The target is alkylhydroperoxidase from Kurthia: MTPFQQLLSFDLTVQSLWGKMSEVLEKDNHLSADLKEEVRKTLAQENGCLYCKAKGKPNPRLYDEKMAVCTGYAEAFLKSKGQTPLAVTEVLNDYLTKEEKDELLAFICFITASQYLGALHQLQPIISK

We start from this antibody Fv, with each chain numbered sequentially: VH: QVQLVETGGGLVQPGGSLRLSCEASEISSKPGPMTWVRQAPGKGLEWVSLILSSGESYLSDSLKGRFTVSRDNSKNTMNLEMNSLRAGDTAVYYCARVGVKPGGFMFVWGQGTTVTVSS VL: AIQLTQSPSSLSASVGDRVTITCQATHDIGGNLNWYQQKPGKAPKLLIYDASRLQTGVPSRFSGSGFGTTFTFTISSLQPEDIATYFCHQLGYYSLIFGPGTKVEIK

Every structure here is computed rather than measured, as is each verdict on whether a change helps binding, hurts it or leaves it alone.

Round one pairs heavy S28L with light Y93F, and it is predicted to be neutral. Heavy position 28, in CDR-H1, only grazes target E65 and Y95, whether it is serine or leucine. In CDR-L3, the tyrosine lies against target P85 and L86. Phenylalanine loses that packing but keeps the hydrogen bond to L86, which runs from backbone to backbone and needs no side-chain atoms. We stay with the starting design.

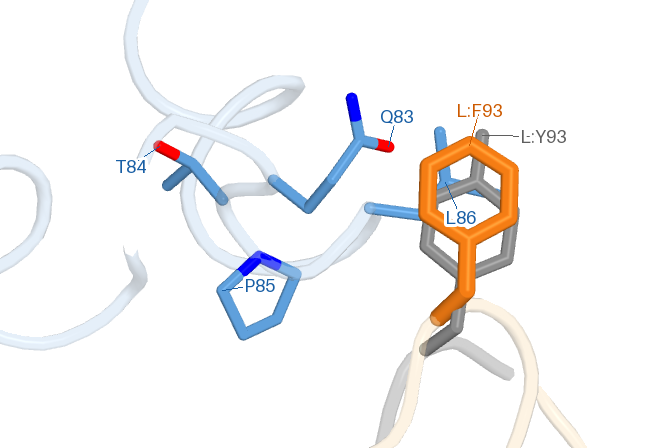
Light Y93F beside target P85 and L86, with the old side chain in gray, the new one in orange and the target's residues in blue. Dashes in these pictures mark polar contacts in a single prediction; the text follows the consensus of the predictions, so the two can differ.

In round two we try heavy S28T/P33I/F105L, and predicted binding is weaker. Look at what is being replaced. Heavy P33 rests on target A87, E90 and V91, while heavy F105, in CDR-H3, covers target G72, Y73, V88 and V91. Disturbing both on this largely nonpolar helical surface may be the cost, but the variant cannot be placed reliably, so we cannot single out a change. We keep none of them.

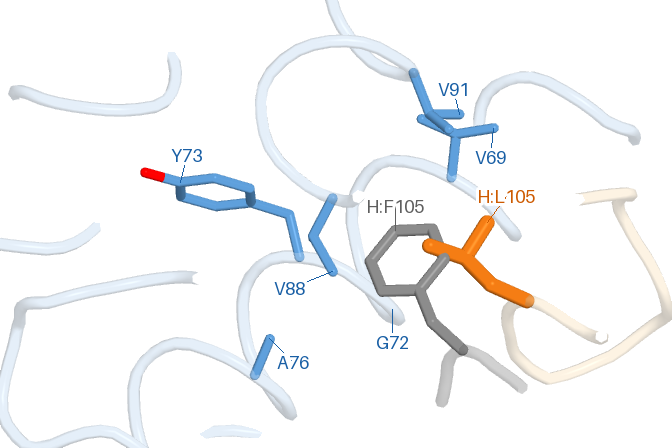
Heavy F105L with target V69, G72, Y73, V88 and V91.

Round three, heavy L52H with light L91F, is predicted to destabilize the complex severely. The heavy leucine, in CDR-H2, contacts target L86 and E90, and the light leucine, in CDR-L3, meets target P85. Both give way to rigid rings, one more polar and the other bulkier. They may fit poorly, although without a trustworthy model of the complex that remains a guess. The starting design stands.

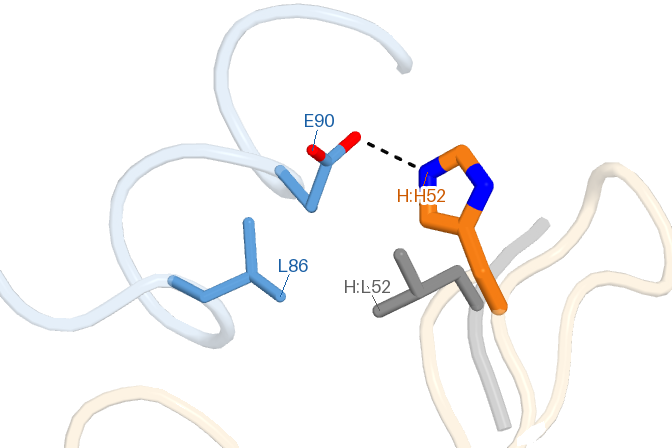
Heavy L52H next to target L86 and E90.

Round four combines heavy S28A/P102M with light D50L, and predicted binding is about the same. Light D50, in CDR-L2, sits against target K79 but also near the like charge of target E75. Leucine removes that charge and contacts both residues, and light N32 gains a hydrogen bond to target S80. The heavy changes are peripheral: alanine makes no lasting contact, and methionine just brushes target P60 and R61. The tidier chemistry brings no net gain, so we leave it behind.

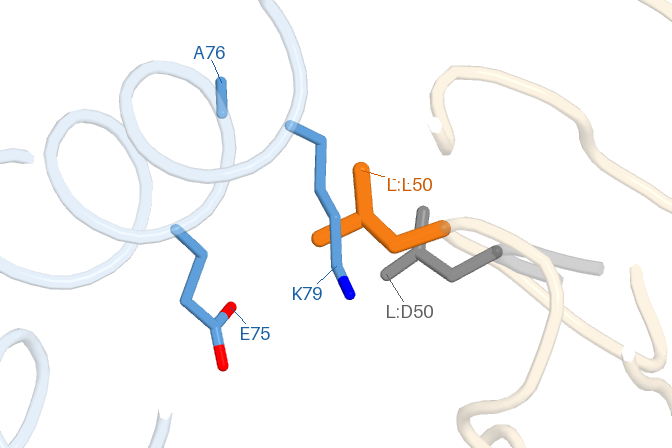
Light D50L with target E75, A76 and K79.

For round five, heavy G104F joins light R53Y/Y93R, a set computed to be neutral. The new heavy phenylalanine reaches target V69, G72 and V88, where glycine offered almost nothing, and heavy S29 gains a hydrogen bond to target E65. Light position 53 trades its salt bridge with target E75 for hydrogen bonds to target E46 and K79. Light R93 holds the backbone bond but loses the tyrosine's packing. Gains and losses may cancel, and nothing is carried forward.

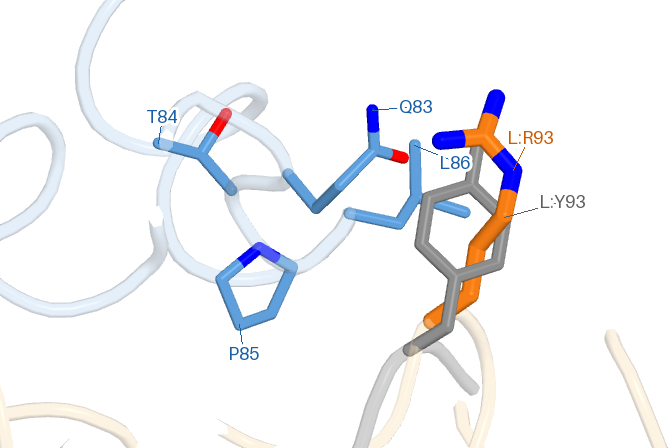
Light Y93R along the target stretch from Q83 to L86.

Heavy G104E and light I29L/Y94W make up round six, which leaves predicted binding essentially unchanged. The glutamate finds no steady partner, and light position 29 stays at the fringe of target K79. Tryptophan at light 94 makes less contact with target L86 than tyrosine does, a reminder that a larger ring need not cover more of the target. We continue from the starting design.

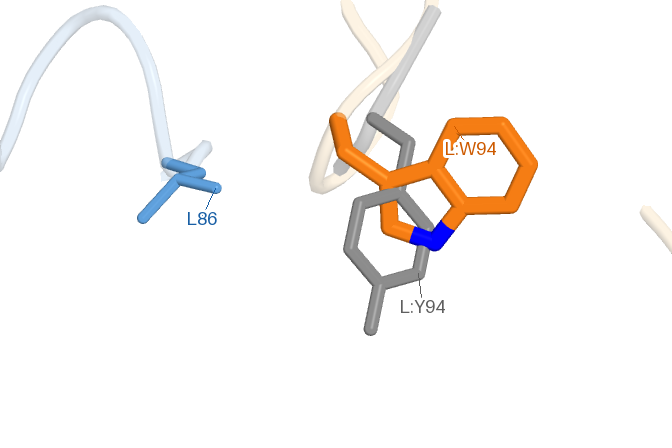
Light Y94W beside target L86.

Round seven is light D28E/D50T, and it is predicted to be neutral. In CDR-L1, glutamate preserves the salt bridge that aspartate makes with target K81, so either length of acid can reach. Threonine at light 50 keeps the contact with target K79 and removes the charge near target E75. As in round four, relieving that apparent repulsion gives no overall benefit, which suggests it costs little. Neither change is kept.

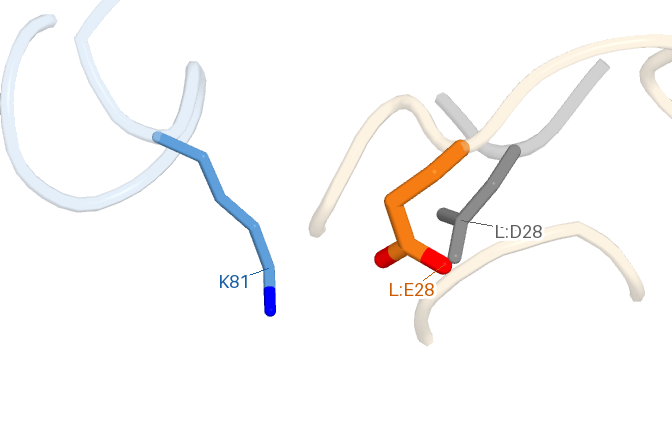
Light D28E with target K81.

Round eight puts heavy F105L together with light L91E, and the pair is predicted to strengthen binding. The smaller heavy side chain keeps target G72 and picks up V69, while letting go of Y73, V88 and V91. The light glutamate lies against target P85, just as leucine does. These contacts do not explain the gain, and we cannot divide the credit. Both changes go into the best design so far.

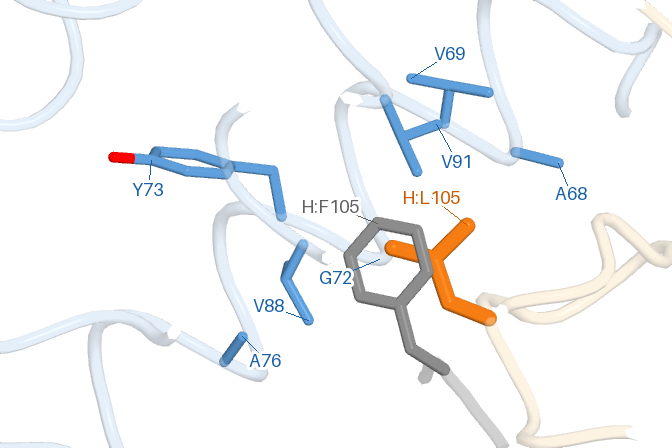
Heavy F105L among target V69, G72, Y73, V88 and V91.

From there, round nine makes heavy L50G and light D28E/E91Q. Predicted binding is much weaker. Glycine removes a CDR-H2 side chain that contacts target L86, and glutamine takes the charge off the residue beside target P85. Since light D28E was tolerated in round seven, the other changes are the likelier causes, but there is no dependable structure to check. The round eight design stays.

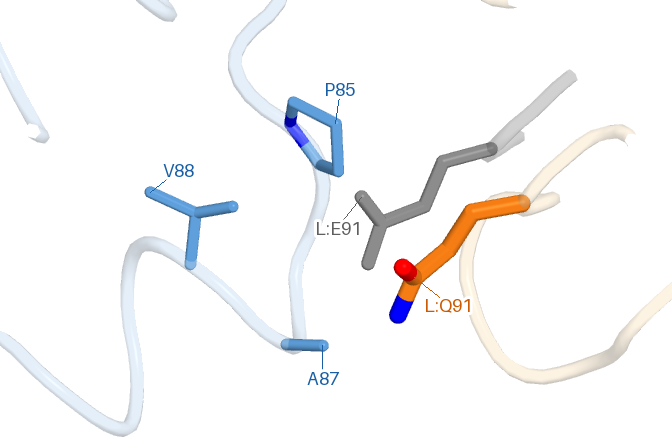
Light E91Q near target P85, A87 and V88.

Round ten brings heavy P33N with light G31E/Y93N, and it is computed to be unfavorable. The heavy asparagine bonds to the backbone of target A87 but gives up proline's contact with target E90. The light glutamate finds nothing to hold, while light N93 retains both the packing and the backbone bond at target L86. Elsewhere, heavy L50 and L52 come away from that same target leucine. Losing this nonpolar cover may outweigh the new hydrogen bond, and we drop the set.

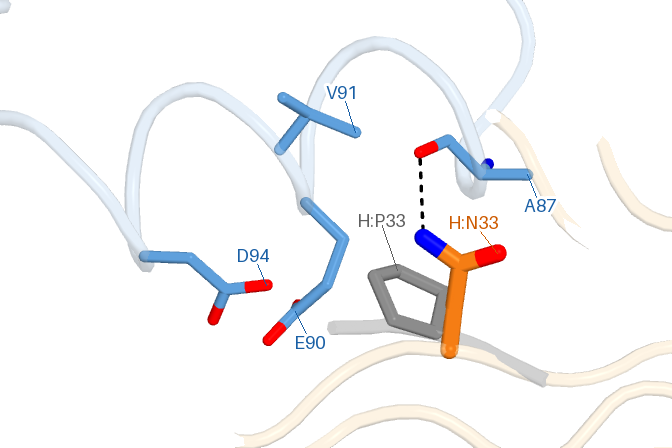
Heavy P33N with target A87, E90, V91 and D94.

In round eleven, light G30V/G31N/G92D is predicted to weaken binding. The new CDR-L1 side chains only skim the target around K79 and K81, and the aspartate hardly reaches target P85. Heavy G32 gains a backbone hydrogen bond to target D94, but heavy L50 again loses target L86. Replacing the glycines may shift the loops without adding useful contact. We return to the round eight design.

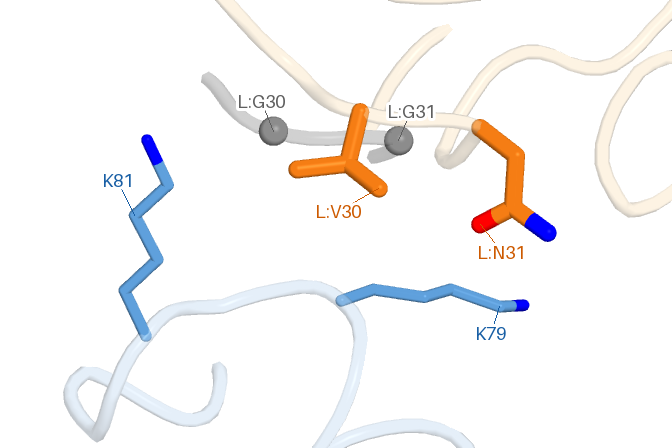
Light G30V/G31N beside target K79 and K81.

Round twelve, heavy G32A with light Y93E, is predicted to be strongly deleterious. The glycine has only a glancing contact with target D94, whereas the tyrosine lies on target L86 and bonds to its backbone. Alanine might strain CDR-H1, or a negative charge might be unwelcome beside the target leucine. No reliable binding arrangement emerges to separate these ideas, and both changes are discarded.

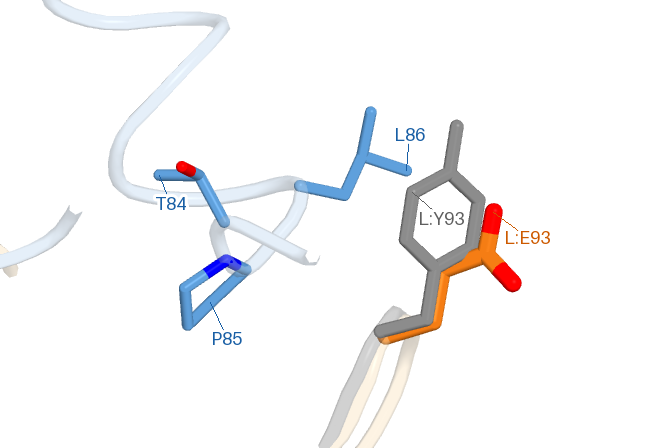
Light Y93E with target T84, P85 and L86.

With light G30N/E91L/Y93I in round thirteen, predicted binding is weaker. The asparagine looks productive, bonding to the backbone of target K79 and S80 and lying against K81. Leucine still meets target P85, and isoleucine preserves the contacts with target L86. However, heavy L50 slips off L86, and the glutamate from round eight is gone. Either loss could matter, and the best design so far is unchanged.

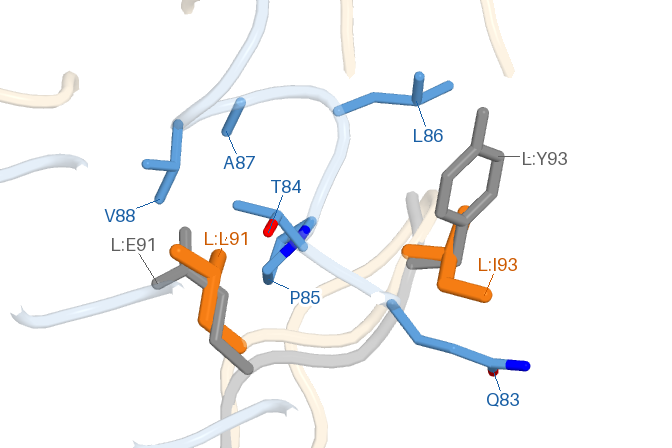
Light E91L/Y93I along the target stretch from Q83 to V88.

Round fourteen takes heavy K101V with light G30R/G31Y, and it is predicted to stabilize the complex. Where the glycines scarcely reach the target, arginine now bonds to the backbone of target L78 and lies along K81, and tyrosine spreads over target E46, L78 and K79. Heavy position 101 remains marginal at target A68. Heavy V98 loses its packing with target A87, as does light D50 with target K79. The longer reach of CDR-L1 plausibly makes up for this, though no change is tested alone. All three are carried forward.

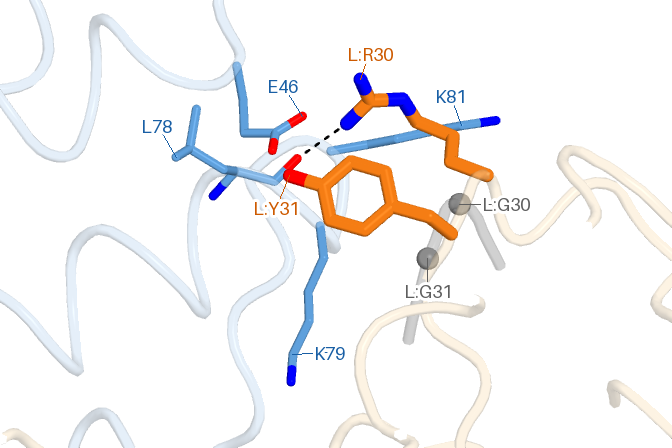
Light G30R/G31Y with target E46, L78, K79 and K81.

Round fifteen tries heavy K30N/Y58M with light Y94F, a combination computed to be unfavorable. Heavy K30, in CDR-H1, stretches across target D94 and Y95. The shorter asparagine bonds to the backbone of D94 but loses Y95, and it takes a positive charge away from an acidic neighbor. The methionine and phenylalanine both still contact target L86. The lost lysine is thus a possible cause, though the tyrosines may matter too. We keep the round fourteen design.

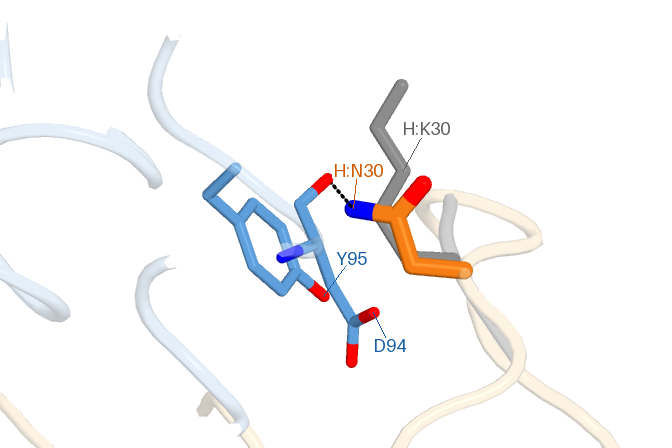
Heavy K30N beside target D94 and Y95.

In round sixteen we make heavy K30Y and light R30Q/N32W, and predicted binding is far weaker. Each replaced residue has a job: heavy K30 at target D94 and Y95, light R30 at target L78 and K81, and light N32 at target K79. Tryptophan may be too large for the asparagine's place, but the variant's position on the target is too uncertain to tell. None of these changes survives.

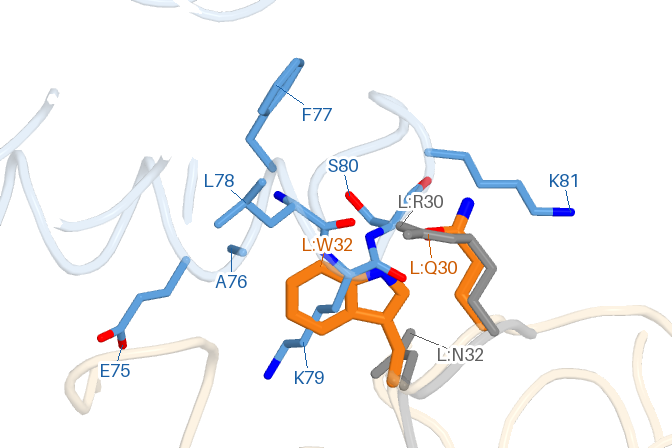
Light R30Q/N32W, with the variant laid onto the earlier design's pose, beside target residues E75 to K81.

Round seventeen combines heavy V98L/L105F with light R53K, and it is predicted to be beneficial. In CDR-H3, leucine at 98 extends the contact from target V91 to A87 and V88, and the restored phenylalanine adds target V88 and V91 to V69 and G72. Light R53 has by now drifted to the edge of target E75, and lysine forms a salt bridge there. Light Y31 also gains a hydrogen bond to E75, and heavy S53 gains one to target E90, although heavy L52 leaves target L86. Fuller nonpolar packing and better polar pairing may both contribute, and we keep the whole set.

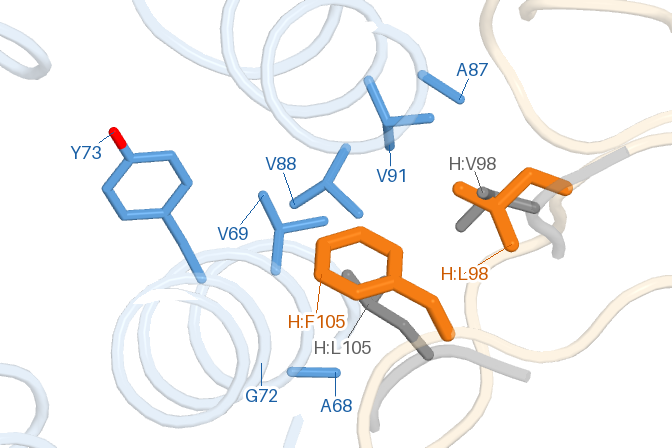
Heavy V98L/L105F with target V69, G72, A87, V88 and V91.

This is the best design overall, and its predicted binding is much stronger than at the start. It carries heavy V98L/K101V and light G30R/G31Y/R53K/L91E, with heavy 105 back at phenylalanine.

Here is its sequence: VH: QVQLVETGGGLVQPGGSLRLSCEASEISSKPGPMTWVRQAPGKGLEWVSLILSSGESYLSDSLKGRFTVSRDNSKNTMNLEMNSLRAGDTAVYYCARLGVVPGGFMFVWGQGTTVTVSS VL: AIQLTQSPSSLSASVGDRVTITCQATHDIRYNLNWYQQKPGKAPKLLIYDASKLQTGVPSRFSGSGFGTTFTFTISSLQPEDIATYFCHQEGYYSLIFGPGTKVEIK

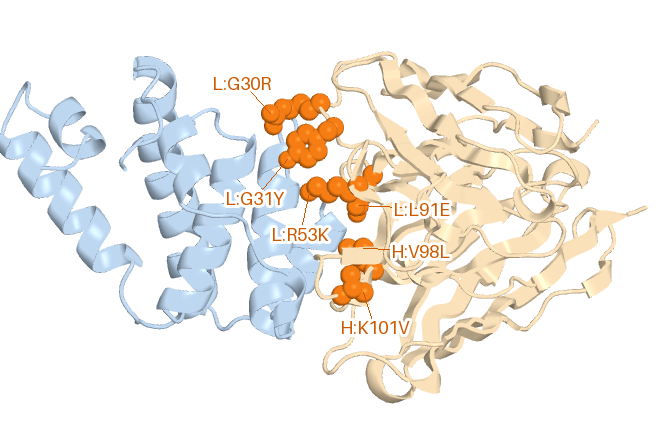
The whole final complex, with the target in pale blue, the binder in pale orange and the side chains that differ from the start as orange spheres.

So what does this target want? Because the changes come in groups, each preference is an inference. The predictions favor sizeable nonpolar side chains on the helical patch formed by target V69, G72, A87, V88 and V91. Heavy L98, V100 and F105 supply them, with heavy P33 alongside. They also favor keeping target P85 and L86 covered, here by heavy Y58 and light E91 and Y93, with a backbone hydrogen bond from light 93. Both sets that replace light E91 fare worse, though its contacts do not tell us why.

Around that core, the predictions favor side chains that can reach and pair with polar groups. Light D28 offers an acid to target K81, and light K53 a base to target E75. Light R30 reaches the backbone of target L78, while light Y31 lays a ring across target E46, E75, L78 and K79. On the heavy side, S53 hydrogen bonds to target E90 and D94, and the long K30 spans target D94 and Y95.

The predictions argue against sets that strip heavy L50, replace heavy P33 or K30, put rings at heavy 52 and light 91, enlarge position 32 of either chain, or place an acid at light 93. They show no net reward for removing the charge of light D50. Above all, they favor new contacts that come with the nonpolar core still well covered, since an added hydrogen bond often accompanies unchanged or weaker predicted binding.